# Side-chain changes in a minibinder for a PadR family regulator

The target is a PadR family transcriptional regulator from Actinomycetes.

Target sequence: MQEPTFLILTALAAEPAHGYGVIRAVETLSNGDVVLRPGTLYGALDRLAEQGLVEVDREEAIDGRLRRYYRLTDSGAAALAAQVARLRRNADAAEARLRRPAGGPALGPAQPGMA

Starting binder sequence: SAEIAAYEDRLDEAMARYDEYQAPVHRRVFRAYRRARRAAYAAAGVGEDDPQDEYITFNPELFPLDVLRELVLTVERILGEHRRRERAARRRLQ

This is the structural model for those sequences.
């Protein structure tokens, strides 16, 4: 899963959002590192909708203008949770290796036998 | 490159208010995106369920220029026609 996809799904996990709401949430979640362009965002939303991970939540009129909102599906929430678990495992593994004493025995030579 | 960046800018401008369009317009635009994405997959030799298709979505340099151009022109036509019809209908109500 690419980082922009992860951030889009994370943004929608909090509450349904329209496109600008997603763009703002992704920028905030990434501390400005990921700024989605509208054309890229809607291409990603179409892909995610085709995969069944995102869907239209509702349409409402605001100041005489239609506003379409998107939400995670159950499959989308499950995909996000699986990626969170993967990222946590990878982070834990990296942190452990950064703190591991030099010459640790983890994947050293196969045991030479008990003799 | 510069041509890809120019088309991306046009696409962003066209799509800036996309959530304000009604469902029939929305479906037409998404069909254009889907066609462009599938053409980009074919050009890259990538299957539709391949994790690389996600990478292509966020890396427009991987789109063939003619595929990106066609997407932008189609989206601009669809949304431009709809905006013109809405303006005409609004004037009739005044």
């Amino acid at each position: 899963m690419q980082e922009p996809t992860f951030l889009i799904l994370t943004a929608l996990a909090a509450e349904p959002a329209h496109g600008y709401g997603v763009i703002r949430a992704v920028e905030t979640l990434s501390n400005g590192d990921v700024v989605l362009r509208p054309g890229t965002l809607y291409g990603a939303l179409d892909r995610l909708a085709e995969q069944g991970l995102v869907e239209v939540d509702r349409e409402e009129a605001i100041d005489g203008r239609l506003r379409r909102y998107y939400r995670l599906t159950d499959s989308g929430a499950a995909a996000l949770a699986a990626q969170v678990a993967r990222l946590r495992r990878n982070a834990d593994a990296a942190e452990a290796r950064l703190r591991r004493p030099a010459g640790g025995p983890a994947l050293g030579p196969a045991q030479p036998g008990m003799a | 490159s510069a041509e890809i960046a120019a088309y991306e800018d046009r696409l962003d401008e066209a799509m800036a208010r996309y959530d304000e369009y009604q469902a029939p317009v929305h479906r037409r635009v998404f069909r254009a995106y889907r066609r462009a994405r599938r053409a980009a997959y074919a050009a890259a030799g990538v299957g539709e369920d391949d994790p690389q298709d996600e990478y292509i979505t966020f890396n427009p340099e991987l789109f063939p220029l003619d595929v990106l151009r066609e997407l932008v022109l189609t989206v601009e036509r669809i949304l431009g026609e709809h905006r013109r019809r809405e303006r005409a209908a609004r004037r009739r109500l005044q």

All structures and binding outcomes described here are computed predictions, not measurements.

## Helices 1 and 2 around the target's Arg37, Tyr42 and Arg68

Round 1 makes H26N+Y41I in the binder's helix 2, and the rank is essentially unchanged. His26 lies against the target's Arg68 and hydrogen-bonds to its Tyr70; the smaller Asn26 keeps only the Arg68 contact. The binder's Tyr41 just grazes target Arg47, and Ile41 has no lasting partner. Neither lost contact appears essential. The starting design remains the incumbent, the best design so far and the basis for the next change.

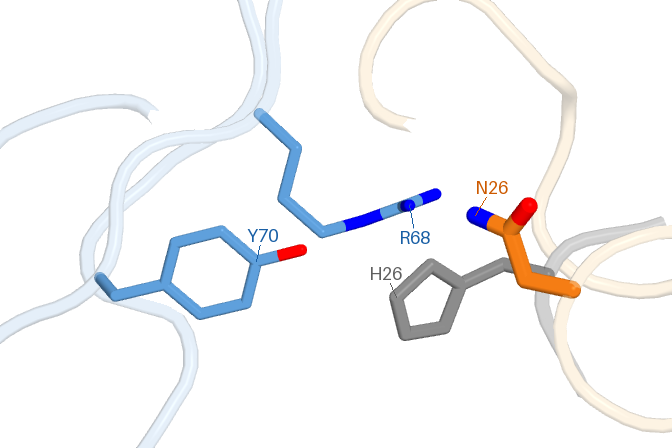
H26N beside target Arg68 and Tyr70, with the old side chain in gray, the new one in orange and target residues in blue. In every panel, a dashed line is a polar contact in that particular model; the discussion ignores those that don't recur across predictions.

Round 2 tries E8I in helix 1, and predicted affinity increases. Glu8 hardly reaches the target's Arg37, despite their opposite charges, whereas Ile8 rests against it. Arginine has a hydrocarbon stem beneath its charged tip, so a nonpolar neighbour may offer more than an acid that forms no salt bridge. E8I is carried forward.

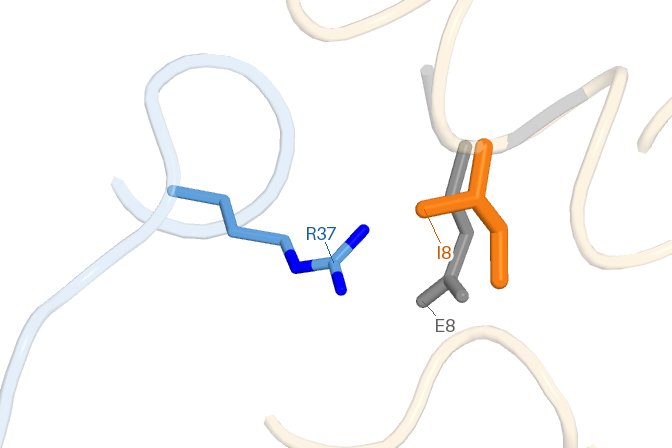
E8I next to target Arg37.

Round 3, Y18R in helix 1, ranks lower than the incumbent. The binder's Tyr18 packs against target Tyr42. Arg18 keeps that contact and even adds a hydrogen bond to it, but also brings a positive charge close to target Arg68. Repulsion, perhaps together with the loss of the aromatic ring, seems to outweigh the extra bond.

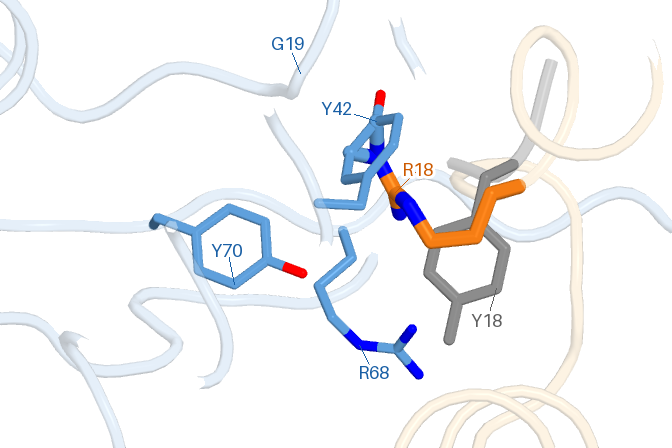
Y18R among target Gly19, Tyr42, Arg68 and Tyr70.

In round 4, D12S+M15R alters two helix 1 positions, and predicted affinity decreases sharply. In the incumbent, Asp12 forms a salt bridge with target Arg37 and a hydrogen bond to the backbone of target Gly39, while Met15 lies across the target's Pro38, Gly39 and Tyr42. The variant cannot be placed reliably on the target, so its contacts are unknown. Removing the acid could be costly, as could putting a charge on a largely nonpolar patch, and this pair does not separate the two.

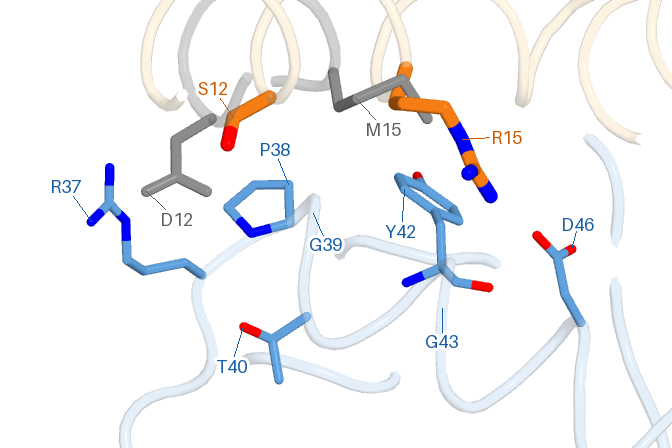
D12S+M15R with the target segment from Arg37 to Thr40, plus Tyr42, Gly43 and Asp46.

Round 5 combines Y18L+Y21S, in helix 1 and the loop after it, and is inferior by the score. Leu18 still touches target Tyr42, though without a flat ring to lay against it. The binder's Tyr21 only brushes target Leu66 and Arg68, and Ser21 brushes Leu66 alone. A preference for an aromatic residue at position 18 would fit both this round and round 3, although the loop change may contribute.

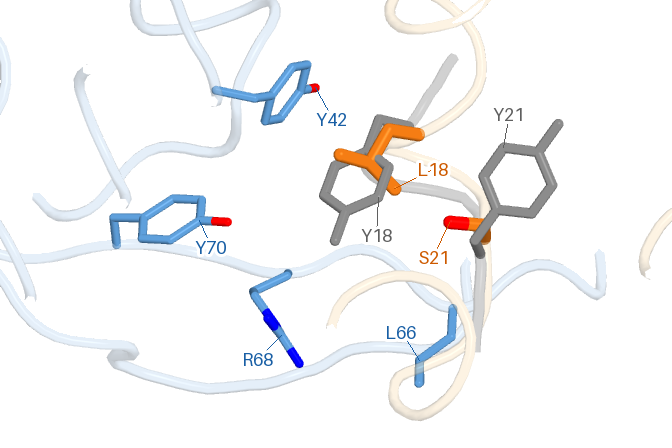
Y18L+Y21S near target Tyr42, Leu66, Arg68 and Tyr70.

## Helix 3 and the contacts near the target's Tyr42

With H26Q+D53A, in helices 2 and 3, round 6 ranks higher. Gln26 both packs against and hydrogen-bonds to target Arg68, as His26 does in the incumbent's model. Ala53 gives up the salt bridge from Asp53 to target Arg47, while the binder's Arg34 gains packing against target Asp46. These contacts do not readily explain the gain, but they suggest that the lost salt bridge is dispensable. Both changes join the incumbent.

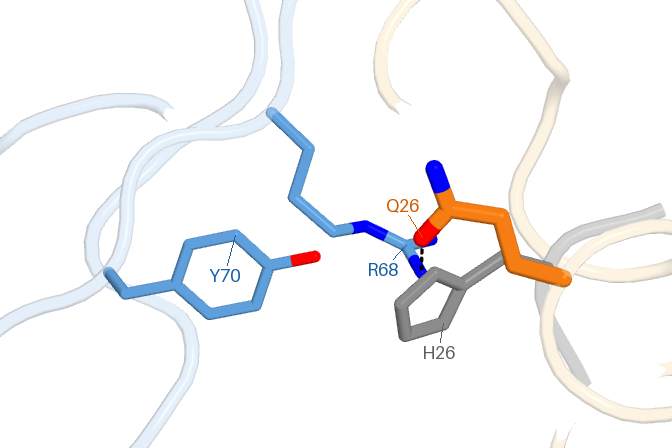
H26Q beside target Arg68 and Tyr70.

Round 7 introduces D19L in helix 1, which is predicted to diminish binding. Asp19 hydrogen-bonds to the backbone of target Gly19 and to target Tyr42. Leu19 is similar in size and nestles among the target's Gly19, Tyr20, Leu41 and Tyr42, but its side chain can make neither bond. Broader nonpolar contact apparently does not compensate for depriving those polar groups of a partner, and Asp19 stays.

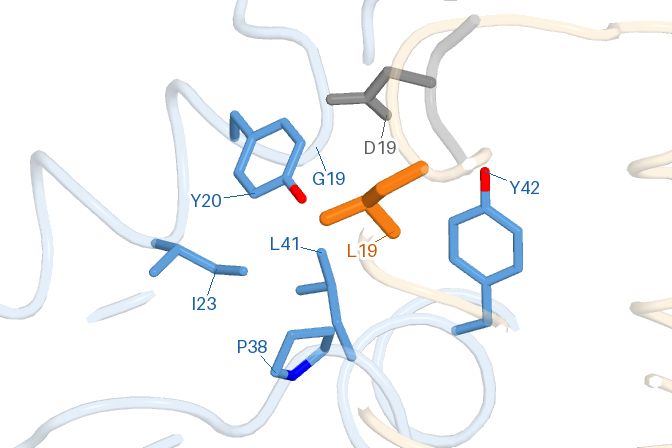
D19L, with the old binder laid onto the new pose, among target Gly19, Tyr20, Leu41 and Tyr42.

Round 8 pairs changes in helices 1 and 3, Y18F+F58L, and the result is superior by the score. Phe18 sheds the hydroxyl but keeps a ring against target Tyr42. Phe58 reaches the target's Pro4, Thr5, Ile8, Leu36 and Ala44, whereas the smaller Leu58 sits against its Gln2 and Pro4. The design thus improves even as some packing is lost, for reasons the contacts leave unclear. Neither change can be credited alone, and both are carried forward.

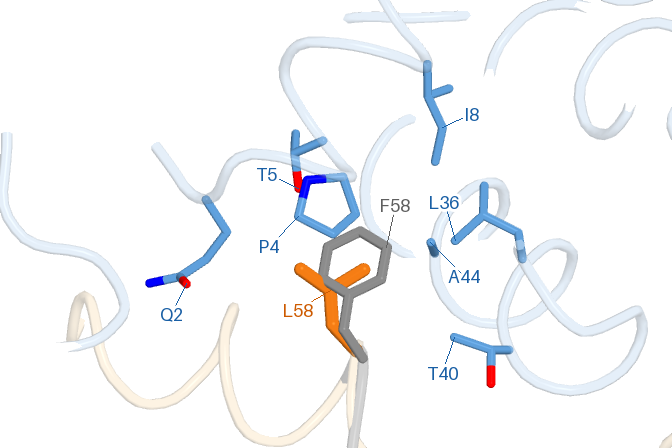
F58L among target Gln2, Pro4, Thr5, Ile8, Leu36 and Ala44.

## The patch around the target's Pro38 and Gly39

Round 9 tests D12N+P60F, in helix 1 and the loop after helix 3, and predicted affinity holds about level. Asn12 retains the packing against target Arg37 and Pro38 and the hydrogen bond to the Gly39 backbone, but loses the salt bridge. Phe60 reaches target Gly39, where Pro60 only skimmed target Thr40. Shape and hydrogen bonding may matter more than charge at position 12, or the new ring may offset a loss. The incumbent is retained.

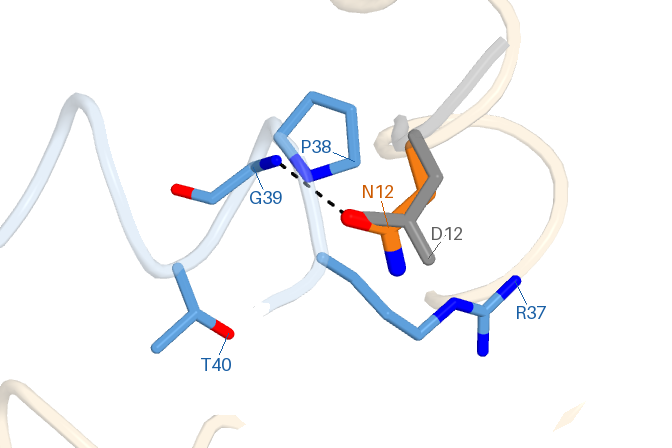
D12N beside target Arg37, Pro38, Gly39 and Thr40.

Round 10, M15Y+R90Q, ranks far lower. Binder position 90, in helix 4, makes no stable contact with the target as either residue, so suspicion falls on position 15 in helix 1. Yet Tyr15 touches the same target residues as Met15, namely Pro38, Gly39 and Tyr42, so its partners alone do not explain the drop. A rigid, bulky ring may fit this surface less comfortably than a flexible methionine.

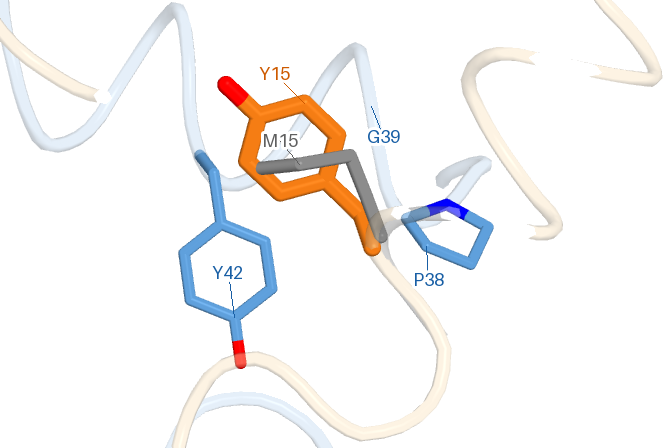
M15Y against target Pro38, Gly39 and Tyr42.

## The edge near the target's Gln2

Round 11 makes D50W+Y55F, with no appreciable change in rank. In the loop before helix 3, Trp50 only grazes target Arg47, just as Asp50 does, so its large ring finds little to cover. In helix 3, Tyr55 leans on target Gln2, and Phe55 touches it more faintly. Both positions appear tolerant, and neither change is kept.

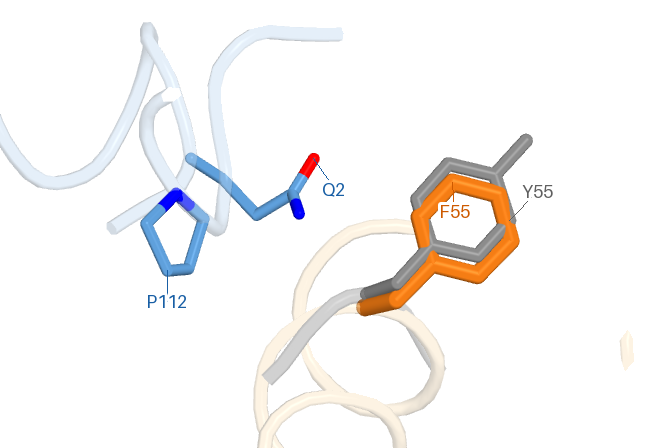
Y55F near target Gln2 and Pro112.

Y55A, on its own in round 12, also scores on a par with the incumbent. Alanine removes the whole ring and leaves only a glancing contact with target Gln2. Because this change comes alone, it shows more directly that the tyrosine adds little to predicted affinity: a contact visible in a model need not be an important one. With no gain from replacing it, Tyr55 stays.

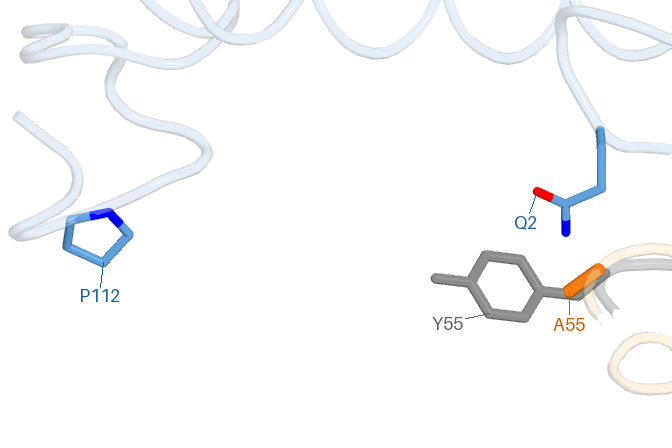
Y55A with target Gln2 and Pro112.

## Helix 1 packing and the charged residues of helices 2 and 3

Round 13 returns to helix 1 with M15H+F18S, and predicted affinity decreases. His15 touches target Pro38 and Tyr42, and its backbone hydrogen-bonds to target Tyr20, but it lacks methionine's contact with Gly39. Ser18 loses hold of the target altogether. The binder's Asp19, though unchanged, also loses its hydrogen bonds to target Gly19 and Tyr42, which suggests that the neighbouring side chains help to position it.

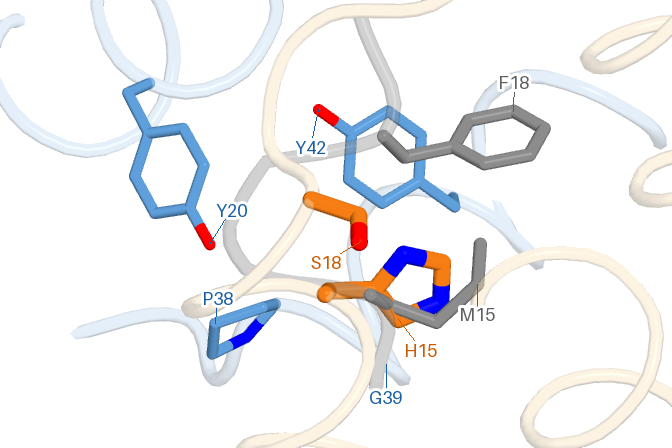
M15H+F18S among target Tyr20, Pro38, Gly39 and Tyr42.

In round 14, A23L+E54K is inferior to the incumbent by the score. Leu23, in helix 2, gains packing against target Arg68. In helix 3, Glu54 lies against the target's Met1 and Gln2 and hydrogen-bonds to the Gln2 backbone and to Thr5, whereas Lys54 makes only marginal contacts. An acid suits the start of a helix, as here on the target, where backbone NH groups are often exposed. The charge reversal is therefore the likelier cause, though it is not tested alone.

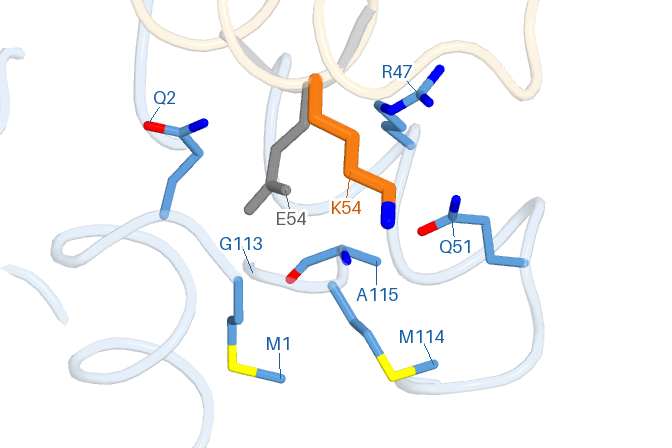
E54K near target Met1, Gln2, Arg47 and Gln51.

Round 15 applies Y21L+R37M, a pair predicted to weaken binding. Loop position 21 scarcely reaches target Leu66 with either side chain. The binder's own Arg37, in helix 2, forms salt bridges with the target's Asp46 and Glu50, and Met37 exchanges both for a contact with target Gly43. These acids lie one turn apart on a target helix, where one arginine can span them, so the lost positive charge plausibly explains the result.

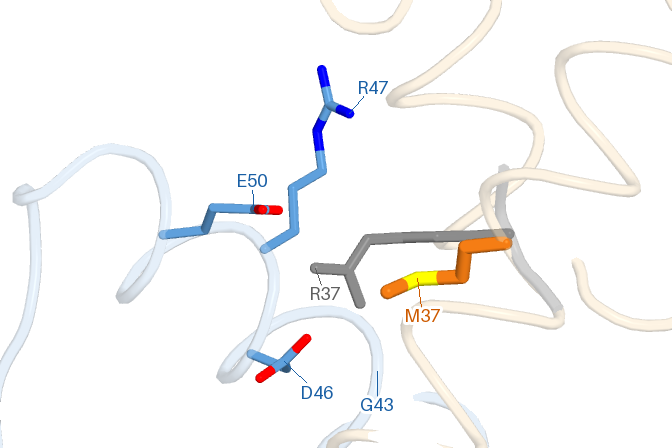
The binder's R37M facing target Gly43, Asp46, Arg47 and Glu50.

Round 16 brings M15N+F18V to helix 1, and predicted affinity falls steeply. The short, polar Asn15 keeps contact with target Pro38 but no longer covers Gly39 or Tyr42. Val18 still meets target Tyr42, with less surface to offer than phenylalanine. Thinner nonpolar cover over this patch is a reasonable explanation, although the share of each change is unknown. Neither is kept.

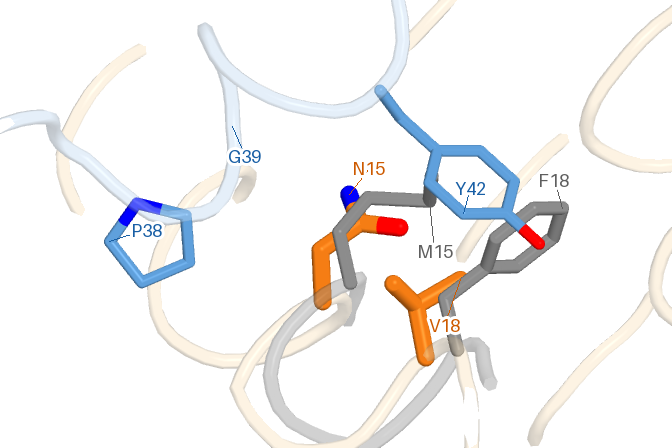
M15N+F18V against target Pro38, Gly39 and Tyr42.

## The whole interface

The best design is the incumbent from round 8, carrying E8I+Y18F+H26Q+D53A+F58L. It ranks far higher than the starting design, and its interface is predicted with confidence.

Final binder sequence: SAEIAAYIDRLDEAMARFDEYQAPVQRRVFRAYRRARRAAYAAAGVGEDDPQAEYITLNPELFPLDVLRELVLTVERILGEHRRRERAARRRLQ

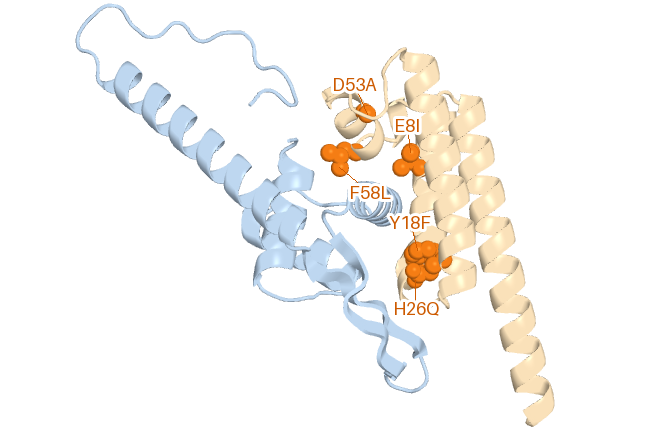
The final complex, with the target in pale blue, the binder in pale orange and side chains that differ from the start as orange spheres.

The predictions favor a binder whose helix 1 closely matches the target surface from Arg37 to Tyr42. That means a nonpolar Ile8 against target Arg37, a flexible Met15 across target Pro38, Gly39 and Tyr42, and an aromatic ring at position 18. Beside them, the favored designs keep short hydrogen-bond acceptors: Asp19 for the target's Gly19 backbone and Tyr42, and Asp12, or possibly asparagine, for its Gly39 backbone. Single changes support positions 8, 18 and 19, while the case for Met15 rests on paired changes, all of which rank lower.

Farther along, and again on the evidence of pairs, the predictions favor a positive binder Arg37 opposite target Asp46 and Glu50, and an acidic Glu54 at the target's N-terminus. Gln26, Ala53 and Leu58 belong to the best design, but their individual contributions are unresolved. Binder positions 41, 50 and 55 appear to allow some freedom.

The changes to avoid are charged, polar or bulky aromatic replacements for Met15, a positive charge or loss of the ring at position 18, and leucine in place of Asp19. Removing the charge at binder position 37 or reversing it at position 54 also looks unfavorable for predicted binding.